A nanobody that binds this site has to satisfy several kinds of chemistry at once. The patch mixes acidic side chains, a lone arginine, exposed aromatic and aliphatic side chains, and strand backbone that can still form hydrogen bonds. The target is a RusA family crossover junction endodeoxyribonuclease from the Terrabacteria group, an enzyme family that cuts four-way DNA junctions. Both the structures and the binding outcomes below were computed, not measured, and they may be mistaken.

Target sequence: MTGSRQAEAPPLVLSFELPLPPGVNHQYVTIGRRRVLSKPAQAFKRDVVKLIERSRGNGSLPPSSVARMGASLLGVYLTFFFETPRRRDLDGGLKIALDSLASALDFDDRNVVDLHLTKRIDPLRPRLEVQIETIHDWQFDRSYVYLGHDAGPSPEPDRATESGTDQEFTAQS

Starting nanobody sequence: QVQLVESGGGLVQAEGSLRLSCLVSGDLFDIAILGWYRQAPGKQREFVARISPTGRTYYADSVRGRFTISKDNSKKTLYLQMGSLQPEDTAVYYCRLNYLGSYWGQGTQVTVSS

Predicted starting complex, target first:
């Protein structure tokens, strides 16, 4: 088999500018006993899809880049530029933004292993700025010692435990 | 406007060490992906190391274990500690800030003699 020595492709970085998502109290409405997306939330999701489709169509987002994102662990870095310093929850738009990006870029939000949110103020041009990068060398905080050949559940990340109140395996950090 | 200024390059013997610095002006330092690239004569610019806004690092295979990228948010300065230098590390080293596009420094020369 002819394998190329894969040069580590440089980590992929993808950047977008998006409109601000609606605030948390404007994302859902209740109809009967159901919560459904509000019209502003539906419009935001559609806007994200349109921006991504435009980027695919004009070559700014090659299919190979989309495939790499779907196959990778991801860091997602969001900067919200609000129009005023009024009291707003920084994370109020997080869920809808992340869901919309995951849907439009066809990645699994469970592969997001690093997330950073920043609040800024820009009265002239409120917006959401997004950076997404592939993560290649993500590691658990703790090593596991496998005591059996096929006995246990898969290893899990643990919170650090400094002294034994529980039965825990070797930790490192 | 964002400006990046590299320093710390110079002439060093093989197996030696150097520390490069990149001072970043403006407000993007904390939220950008930062990195070091290098370009040897006659070659294309190549990736060396990257650090995410959260401090997660990534290295090219050719420098893994010998180079360490780090940053100091209070000084808005990105670093590259280079150890066990070899003649093949001779290049102009560039600082990069990536935030909705790229900003590059002017570069600092590193020359490793045998």
């Amino acid at each position: 088999m002819t394998g190329s020595r894969q040069a580590e492709a440089p980590p992929l970085v993808l950047s977008f500018e998006l409109p601000l998502p609606p605030g948390v109290n404007h994302q859902y409405v209740t109809i009967g006993r159901r919560r459904v997306l509000s019209k502003p939330a539906q419009a935001f999701k559609r806007d994200v899809v349109k921006l991504i489709e435009r980027s695919r169509g004009n070559g700014s987002l090659p299919p190979s880049s989309v495939a790499r994102m779907g196959a990778s662990l991801l860091g997602v870095y969001l900067t919200f530029f609000f129009e005023t310093p009024r009291r707003r929850d920084l994370d109020g738009g997080l869920k809808i933004a992340l869901d919309s990006l995951a849907s439009a870029l066809d990645f699994d939000d469970r592969n997001v292993v690093d997330l950073h949110l920043t609040k800024r103020i820009d009265p002239l041009r409120p917006r959401l700025e997004v950076q997404i990068e592939t993560i290649h060398d993500w590691q658990f905080d703790r090593s596991y010692v496998y005591l059996g050949h096929d006995a246990g559940p898969s290893p899990e990340p643990d919170r650090a435990t400094e002294s034994g109140t529980d039965q825990e395996f070797t930790a490192q950090s | 406007q964002v400006q990046l200024v590299e320093s710390g390059g110079g002439l060093v013997q093989a197996e030696g060490s150097l520390r490069l610095s990149c001072l970043v002006s403006g407000d993007l330092f904390d939220i950008a992906i930062l990195g070091w690239y290098r370009q040897a004569p006659g070659k294309q610019r190549e990736f060396v190391a990257r650090i995410s806004p959260t401090g997660r690092t990534y290295y090219a295979d050719s420098v893994r274990g010998r180079f360490t990228i780090s940053k100091d948010n209070s000084k808005k300065t990105l670093y590259l500690q280079m150890g066990s230098l070899q003649p093949e590390d001779t290049a102009v080293y560039y600082c990069r800030l990536n935030y909705l596009g790229s900003y590059w420094g002017q570069g600092t020369q590193v020359t490793v003699s045998s």

Residues are numbered sequentially along each chain. Three binder loops met the target: CDR1 (around 27 to 33), CDR2 (around 50 to 58) and CDR3 (around 98 to 101). In the starting design, binder Arg50 paired with target Glu133 and binder Arg56 with target Asp114. Binder Ile33 lay against target Val13 and Tyr77, while binder Tyr99 and Leu100 covered the strand around target Glu129. Each design below altered the parent sequence, meaning the best design so far. It is worth guessing each result before reading on.

## Positions 58, 98 and 101

The first design put serine in place of Tyr58, glutamate in place of Asn98 and serine in place of Gly101. Tyr58, in CDR2, had rested on target Pro11 and His136. Asn98 had only brushed Val13 and Gln131, and Gly101 had no steady contact.

Predicted binding was stronger, so this design became the parent sequence. Ser58 merely grazed Asp137, Glu98 lay against Val13, and Ser101 still touched nothing steadily. The pose shifted, and Arg56 added a hydrogen bond to Tyr77 and a salt bridge with Glu133. That extra charge pairing may explain the gain, but the three substitutions were not separated.

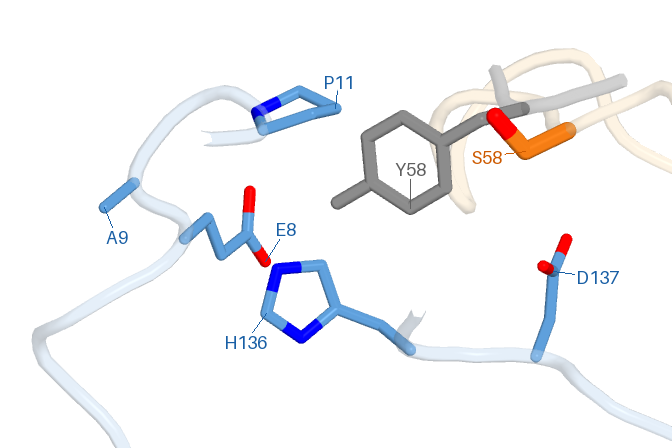
Serine in place of Tyr58, with target Pro11, His136 and Asp137 nearby; the old side chain is gray, the new one orange and the target's residues blue. Each close-up shows one of several predicted models, with close polar atoms joined by dashes; some don't hold up in repeat predictions, and the text doesn't count them.

## Positions 27, 32 and 100

Next came glutamate in place of Asp27, asparagine in place of Ala32 and tryptophan in place of Leu100. In CDR1, Asp27 held target Arg120 through a salt bridge and a backbone hydrogen bond, while Ala32 lightly met Gln131. Leu100, in CDR3, lay against Ser15 and Glu129.

Predicted binding was far weaker, and the parent sequence stayed. The model could not place this design reliably, so there were no new contacts to read. Glutamate keeps the charge of aspartate, so tryptophan's bulk is a plausible culprit, though an unproven one.

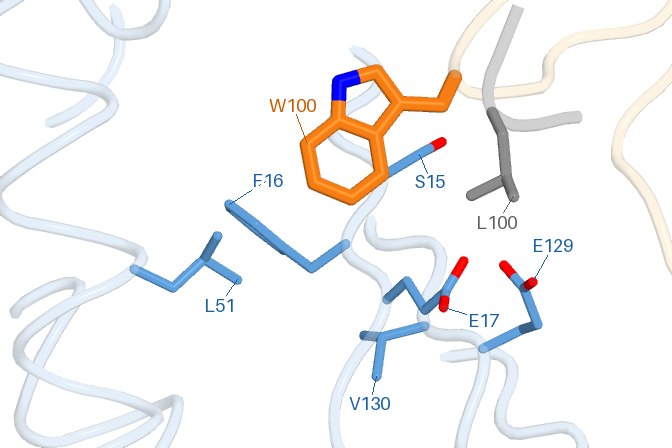
Tryptophan in place of Leu100, near target Ser15, Phe16 and Glu129.

## Positions 30, 50 and 56

This design carried serine in place of Asp30, tyrosine in place of Arg50 and lysine in place of Arg56. Asp30 had sat loosely near target His116 and Arg120. Arg50 contacted Pro11 and paired with Glu133. Arg56 bridged Asp114 and Glu133, bonded to Tyr77 and lay against Ile135 and Trp138.

The result was much weaker predicted binding, with no dependable pose, and the substitutions were dropped. Disturbing two arginines that faced acids may have cost charge pairing, but the design does not show which change mattered.

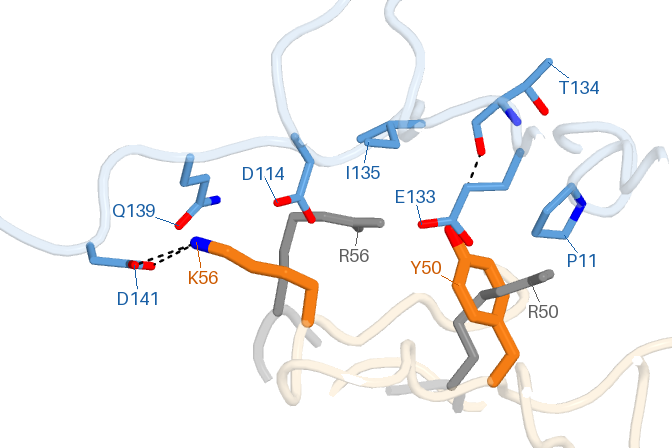
Lysine in place of Arg56 and tyrosine in place of Arg50, near target Pro11, Asp114 and Glu133.

## Positions 32, 50 and 58

Here aspartate stood in place of Ala32, lysine in place of Arg50 and leucine in place of Ser58. The old residues ranged from slight neighbors (Ala32 near target Gln131, Ser58 near Asp137) to a firm one, Arg50, on Pro11 and Glu133.

Again predicted binding was far weaker, the pose was unreliable, and the parent sequence was kept. Lysine preserves positive charge, so charge loss at position 50 cannot be the explanation. Greasy leucine beside charged Asp137 may have suited the site poorly.

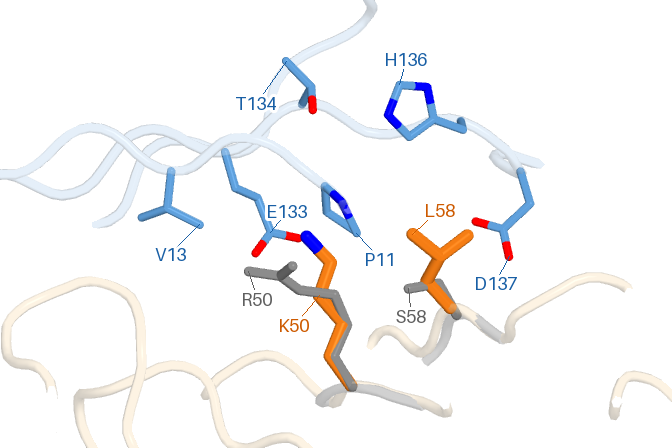
Lysine in place of Arg50 and leucine in place of Ser58, laid onto the earlier design's pose, near target Glu133, His136 and Asp137.

## Positions 27, 98 and 99

Glycine replaced Asp27, the partner of target Arg120. Tyrosine came in place of Glu98, which lay against Val13, and alanine in place of Tyr99, which bonded to Thr79 and Glu129 and covered Glu129 and Gln131.

Predicted binding was weaker, and the parent sequence stood. Gly27 made no steady contact and Ala99 only skimmed Ser15 and Gln131. Tyr98 kept Val13 and gained a backbone hydrogen bond to Gln131. The pose shifted, giving Ile33 new contacts with Gln131 but loosening others, including Pro53 on His116. Losing both a charge partner and an aromatic side chain probably outweighed the gains.

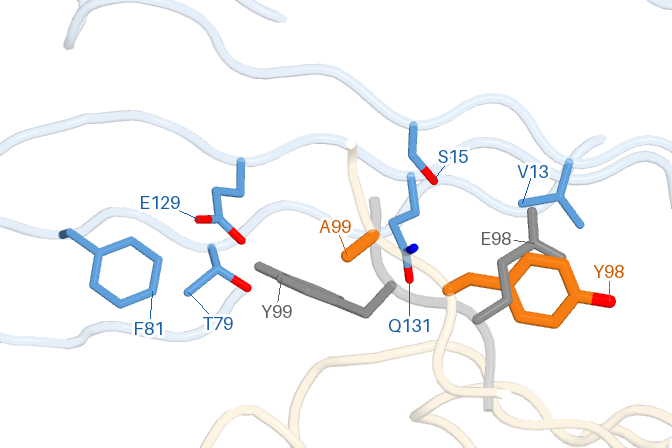
Alanine in place of Tyr99 and tyrosine in place of Glu98, near target Val13, Thr79, Glu129 and Gln131.

## Positions 58, 59 and 99

This design had glycine in place of Ser58, phenylalanine in place of Tyr59 and leucine in place of Tyr99. Ser58 had grazed target Asp137, Tyr59 had no steady contact, and Tyr99 held Thr79, Glu129 and Gln131.

It fared far worse in predicted binding and was set aside. Gly58 and Phe59 touched nothing steadily, and Leu99 kept only Gln131. Leucine's side chain cannot form hydrogen bonds, which may account for part of the loss. The pose also moved, and Pro53 left His116.

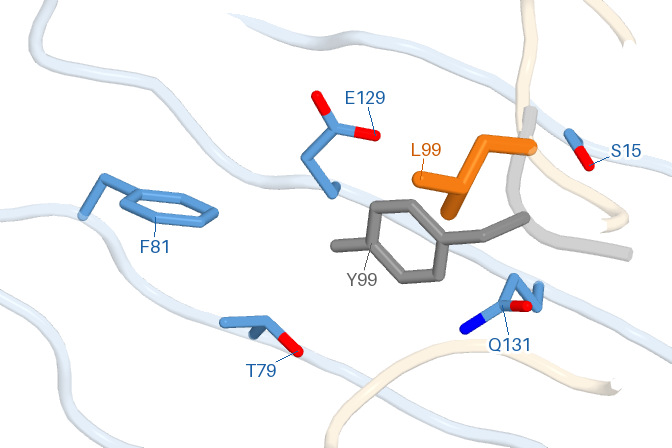
Leucine in place of Tyr99, near target Thr79, Glu129 and Gln131.

## Positions 52, 54 and 99

Three substitutions were combined: alanine in place of Ser52, which lay on target Tyr77; phenylalanine in place of Thr54, which bonded to Asp114 and touched His116; and arginine in place of Tyr99, with its contacts to Thr79, Glu129 and Gln131.

Predicted binding dropped by a large margin, leaving the parent sequence unchanged. Yet Arg99 formed a salt bridge with Glu129 and hydrogen bonds to Thr79 and Gln131, and Ala52 stayed on Tyr77. Phe54 kept His116 but, lacking a polar group, lost the bond to Asp114. That may have contributed, though the contacts do not fully explain so large a drop.

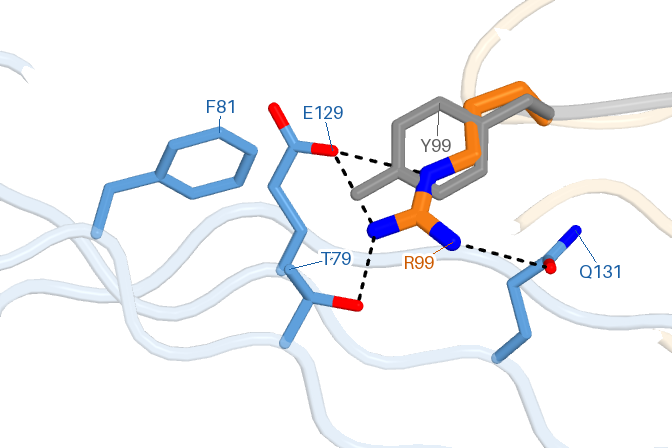
Arginine in place of Tyr99, near target Thr79, Glu129 and Gln131.

## Positions 58, 98 and 100

Glutamate now stood in place of Ser58, which grazed target Asp137. Aspartate came in place of Glu98, which lay against Val13, and phenylalanine in place of Leu100, which covered Ser15 and Glu129.

Predicted binding was stronger, and this design became the new parent sequence. Phe100 reached Ser15, Phe16, Glu17 and Glu129 and added a backbone hydrogen bond to Ser15. Glu58 bonded to the backbone of His136 and Asp137, despite sitting near Asp137's like charge, while Asp98 only brushed Gln131. The broader aromatic surface of Phe100 may have helped, but it was not tested alone.

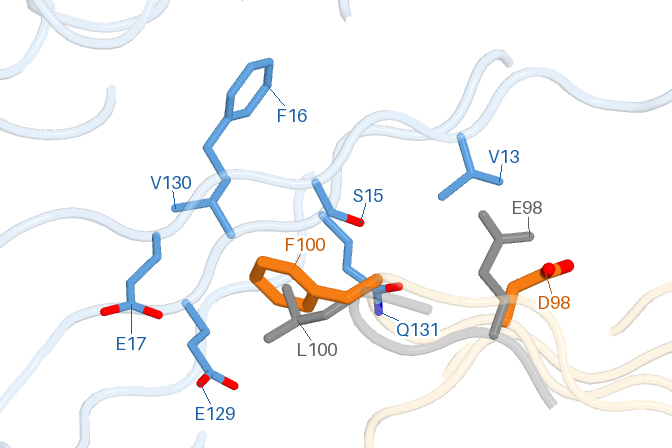
Phenylalanine in place of Leu100 and aspartate in place of Glu98, near target Ser15, Phe16, Glu17 and Glu129.

## Positions 50, 99 and 100

Tyrosine in place of Arg50, glycine in place of Tyr99 and leucine in place of Phe100 were tried together. Arg50 paired with target Glu133 and bonded to the backbone of Thr134, Tyr99 held Glu129 and Gln131, and Phe100 covered the strand from Ser15 to Glu17.

Much weaker predicted binding followed, and nothing was carried forward. Tyr50 still bonded to Glu133, but Gly99 had only faint contacts and Leu100 settled on target Phe16, Ser55 and Ser60. The pose shifted and Asp27 lost its salt bridge with Arg120. Removing two aromatic side chains from CDR3 may have weakened its hold.

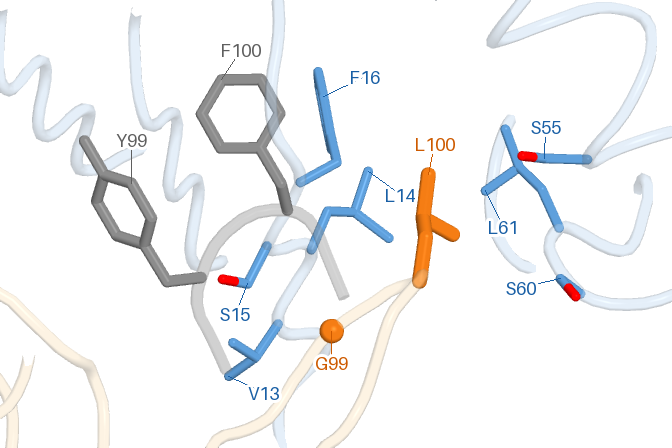
Leucine in place of Phe100 and glycine in place of Tyr99, with the old binder laid onto the new pose, near target Ser15, Phe16, Ser55 and Ser60.

## Positions 53, 54 and 98

Tyrosine took the place of Pro53, which lay on target Tyr77 and His116. Histidine came in place of Thr54, with its bond to Asp114, and leucine in place of Asp98, which brushed Gln131.

Predicted binding was far weaker, without a trustworthy pose, and the parent sequence remained. Larger side chains at two neighboring CDR2 positions may have crowded the surface.

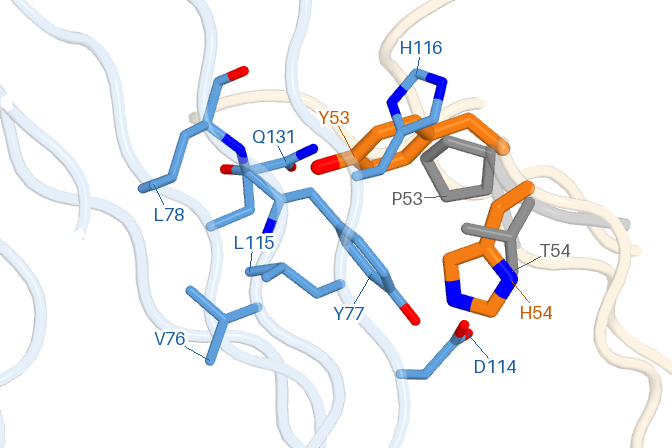
Histidine in place of Thr54 and tyrosine in place of Pro53, laid onto the earlier design's pose, near target Tyr77, Asp114 and His116.

## Positions 30, 50 and 58

This design used threonine in place of Asp30, threonine in place of Arg50 and arginine in place of Glu58. Asp30 now paired with target Arg120, Arg50 with Glu133, and Glu58 bonded to the backbone of His136 and Asp137.

Predicted binding was about the same, so the parent sequence was retained. Thr30 touched Arg120 lightly and Thr50 made no steady contact. Arg58, however, paired with Glu8, bonded to the backbone of Ala9 and rested on Pro11 and His136. One set of charge pairs may have compensated for another.

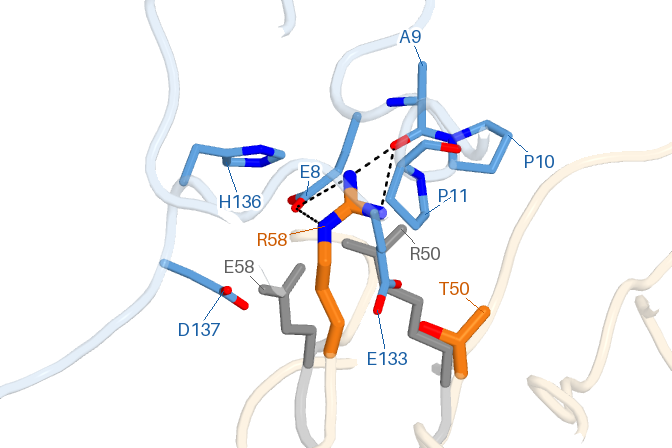
Arginine in place of Glu58 and threonine in place of Arg50, near target Glu8, Pro11, Glu133 and His136.

## Positions 27, 53 and 56

Tyrosine in place of Asp27, tryptophan in place of Pro53 and lysine in place of Arg56 altered three established contacts: the pairing with target Arg120, the cover over Tyr77 and His116, and the bridge to Asp114 and Glu133.

The design lost heavily in predicted binding, had no reliable pose, and was not kept. Tyrosine cannot replace aspartate's negative charge opposite Arg120, which may be one factor among the three.

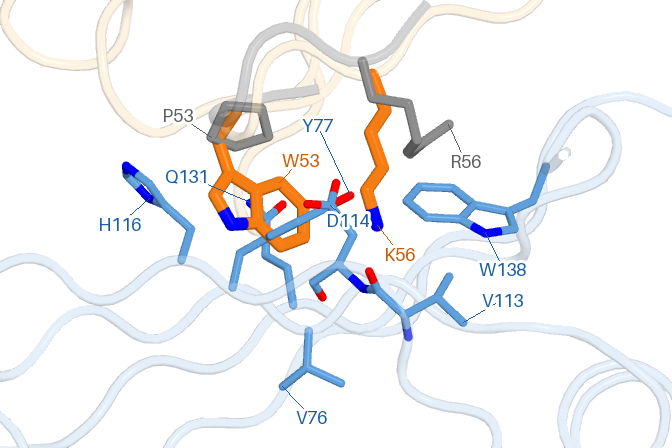
Lysine in place of Arg56 and tryptophan in place of Pro53, laid onto the earlier design's pose, near target Tyr77, Asp114 and His116.

## Positions 33, 99 and 100

Arginine came in place of Ile33, which lay among target Val13, Tyr77 and Glu133. Threonine stood in place of Tyr99, on Glu129 and Gln131, and tryptophan in place of Phe100, on Ser15, Phe16, Glu17 and Glu129.

Predicted binding was far weaker, the pose could not be trusted, and the parent sequence held. A charged side chain beside Val13 and Tyr77 may have been unfavorable, but all three changes remain suspects.

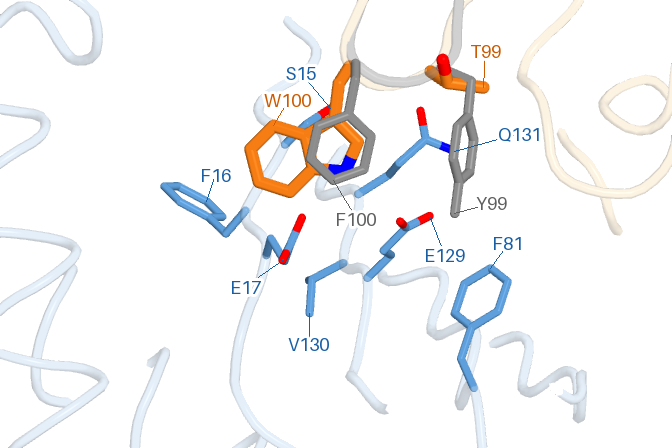
Tryptophan in place of Phe100 and threonine in place of Tyr99, laid onto the earlier design's pose, near target Ser15, Phe16, Glu129 and Gln131.

## Positions 32, 54 and 100

Glycine in place of Ala32, serine in place of Thr54 and leucine in place of Phe100 came next. Ala32 brushed target Gln131, Thr54 bonded to Asp114 and touched His116, and Phe100 covered Ser15 through Glu17 and Glu129.

Predicted binding was weaker, though not drastically, and the parent sequence stayed. Ser54 kept its bond to Asp114, but Leu100 retained only Glu129 and a backbone hydrogen bond to Gln131. Leucine's smaller, non-aromatic side chain probably gave up useful cover.

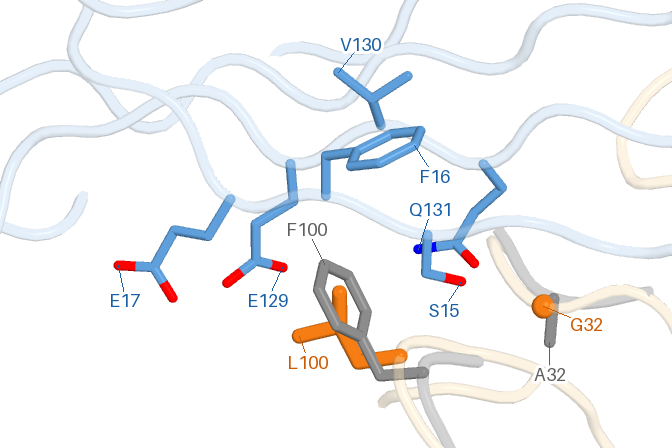
Leucine in place of Phe100 and glycine in place of Ala32, near target Ser15, Phe16, Glu129 and Gln131.

## Positions 27, 58 and 99

Tryptophan replaced Asp27, the partner of target Arg120. Aspartate came in place of Glu58, which bonded to the backbone of His136 and Asp137, and histidine in place of Tyr99, on Glu129 and Gln131.

Predicted binding was far weaker, and the substitutions were discarded. Trp27 lay on Phe81 and Arg120, and His99 bonded to Glu129 and Gln131, but Asp58 kept only the unfavorable like charge near Asp137. Asp30 also lost its salt bridge, so the loss of both acidic partners for Arg120 may have mattered.

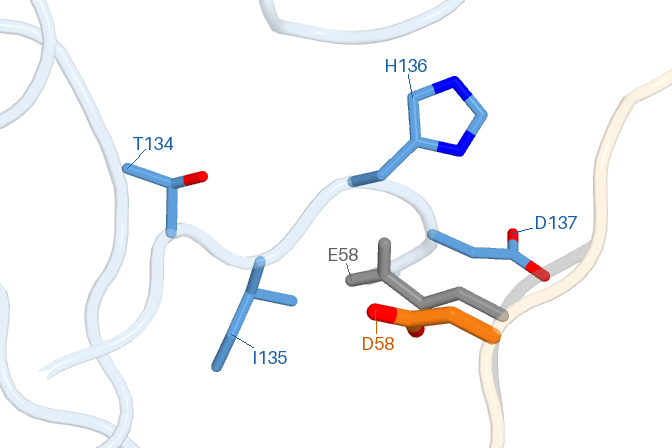
Aspartate in place of Glu58, near target Ile135, His136 and Asp137.

## Positions 50, 53 and 56

Alanine in place of Arg50, lysine in place of Pro53 and histidine in place of Arg56 changed much of CDR2. The arginines had paired with target Glu133 and Asp114, and Pro53 had covered Tyr77 and His116.

Predicted binding was again far weaker, with no dependable pose, and the parent sequence was kept. Removing both arginines from an acidic area is a likely cause, though Lys53 may have contributed.

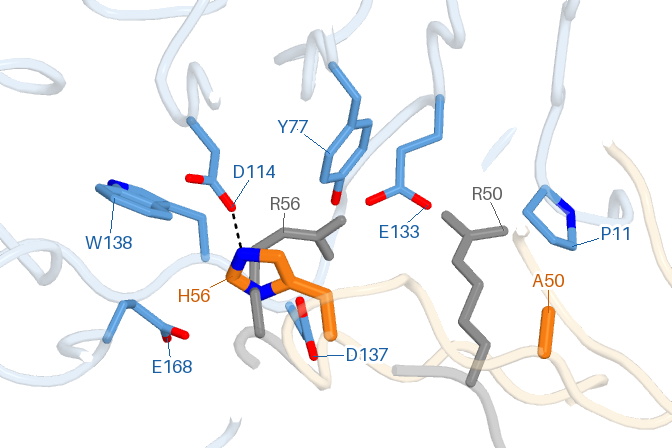
Histidine in place of Arg56 and alanine in place of Arg50, near target Pro11, Tyr77, Asp114 and Glu133.

## Positions 54, 58 and 98

This design placed serine in place of Thr54, serine in place of Glu58 and glutamate in place of Asp98. Thr54 bonded to target Asp114 and touched His116, Glu58 held the backbone of His136 and Asp137, and Asp98 brushed Gln131.

Predicted binding was stronger, and the design became the parent sequence. Ser54 kept the bond to Asp114 and the contact with His116. Glu98 lay against Val13 and made a backbone hydrogen bond to Gln131. Ser58 only grazed Asp137, and Arg50 lost its bond to the backbone of Thr134. Relief from the like charge near Asp137 may have outweighed the lost contacts.

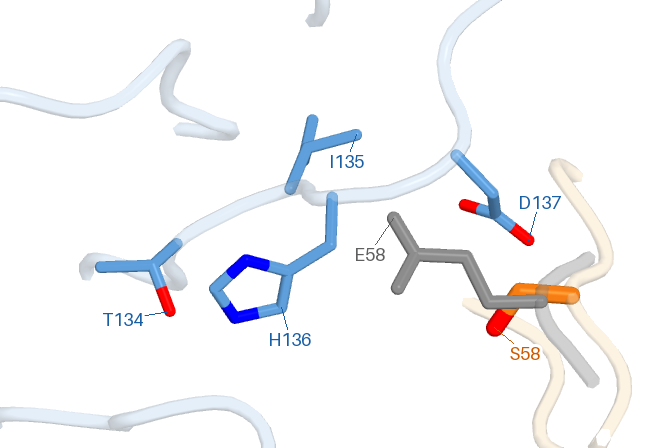
Serine in place of Glu58, near target Ile135, His136 and Asp137.

## Positions 52, 54 and 99 revisited

Tryptophan came in place of Ser52, which lay on target Tyr77. Histidine stood in place of Ser54, which bonded to Asp114, and leucine in place of Tyr99, which held Glu129 and Gln131.

Predicted binding was far weaker, no reliable pose emerged, and the parent sequence stood. Tryptophan's bulk in place of small Ser52 may have disrupted the fit, but the design cannot isolate it.

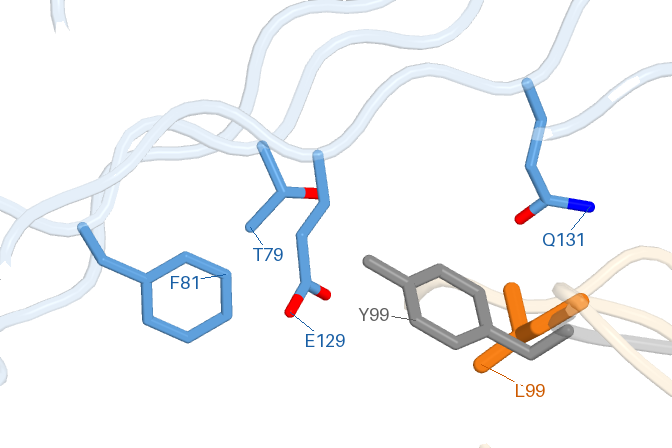
Leucine in place of Tyr99, laid onto the earlier design's pose, near target Thr79, Glu129 and Gln131.

## The best design and what the site favored

The best design overall was the one that introduced Ser54, Ser58 and Glu98 together, while keeping Phe100 and Ser101 from earlier rounds. Its predicted binding was far stronger than that of the starting design.

Final nanobody sequence: QVQLVESGGGLVQAEGSLRLSCLVSGDLFDIAILGWYRQAPGKQREFVARISPSGRTSYADSVRGRFTISKDNSKKTLYLQMGSLQPEDTAVYYCRLEYFSSYWGQGTQVTVSS

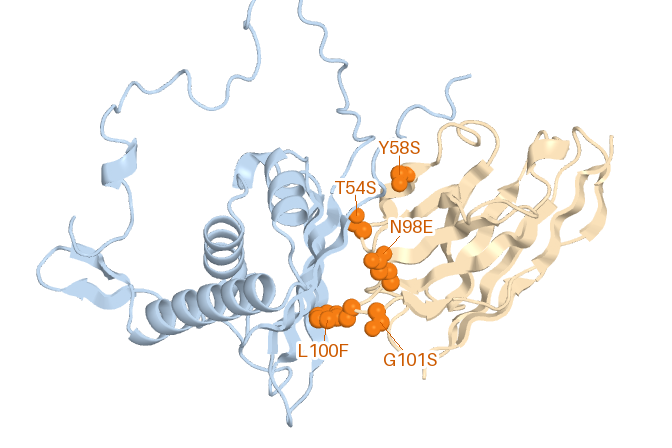
The whole final complex, with the target pale blue, the binder pale orange, and the side chains that differ from the start shown as orange spheres.

The predictions favored a binder that matched charge with opposite charge. Arg56 faced target Asp114 and Glu133, and every design that replaced it, even with lysine, was predicted to be far weaker. Arg50 also served Glu133, but the evidence there was softer: a design with Thr50 held level when Arg58 was added. On the other side of the site, Asp27 and Asp30 answered target Arg120. Every design that changed Asp27 lost ground, including the one with glutamate.

CDR3 favored aromatic side chains of the right size. No design that replaced Tyr99 improved, whether the newcomer was small, greasy, charged or polar. At position 100, phenylalanine arrived with a gain, going back to leucine accompanied losses, and both designs with tryptophan failed. Glu98 was present in both designs that introduced it with a gain, beside target Val13.

In CDR2, small and compact side chains looked safest. Ser52 and Pro53 covered target Tyr77, and bulky replacements appeared only in much weaker designs. Position 54 favored a small hydroxyl side chain facing Asp114. Position 58 was more tolerant: serine and glutamate each appeared in stronger designs, while leucine, glycine and aspartate appeared in weaker ones. Ile33 suited the patch around Val13 and Tyr77, though only one substitution tested it.

The predictions therefore advise against giving up the arginines that face acids, the acids that face Arg120, or Tyr99, and against adding bulk at positions 52, 53 and 100. Since substitutions always came in threes, each of these lessons is a well-supported suspicion, not an isolated effect.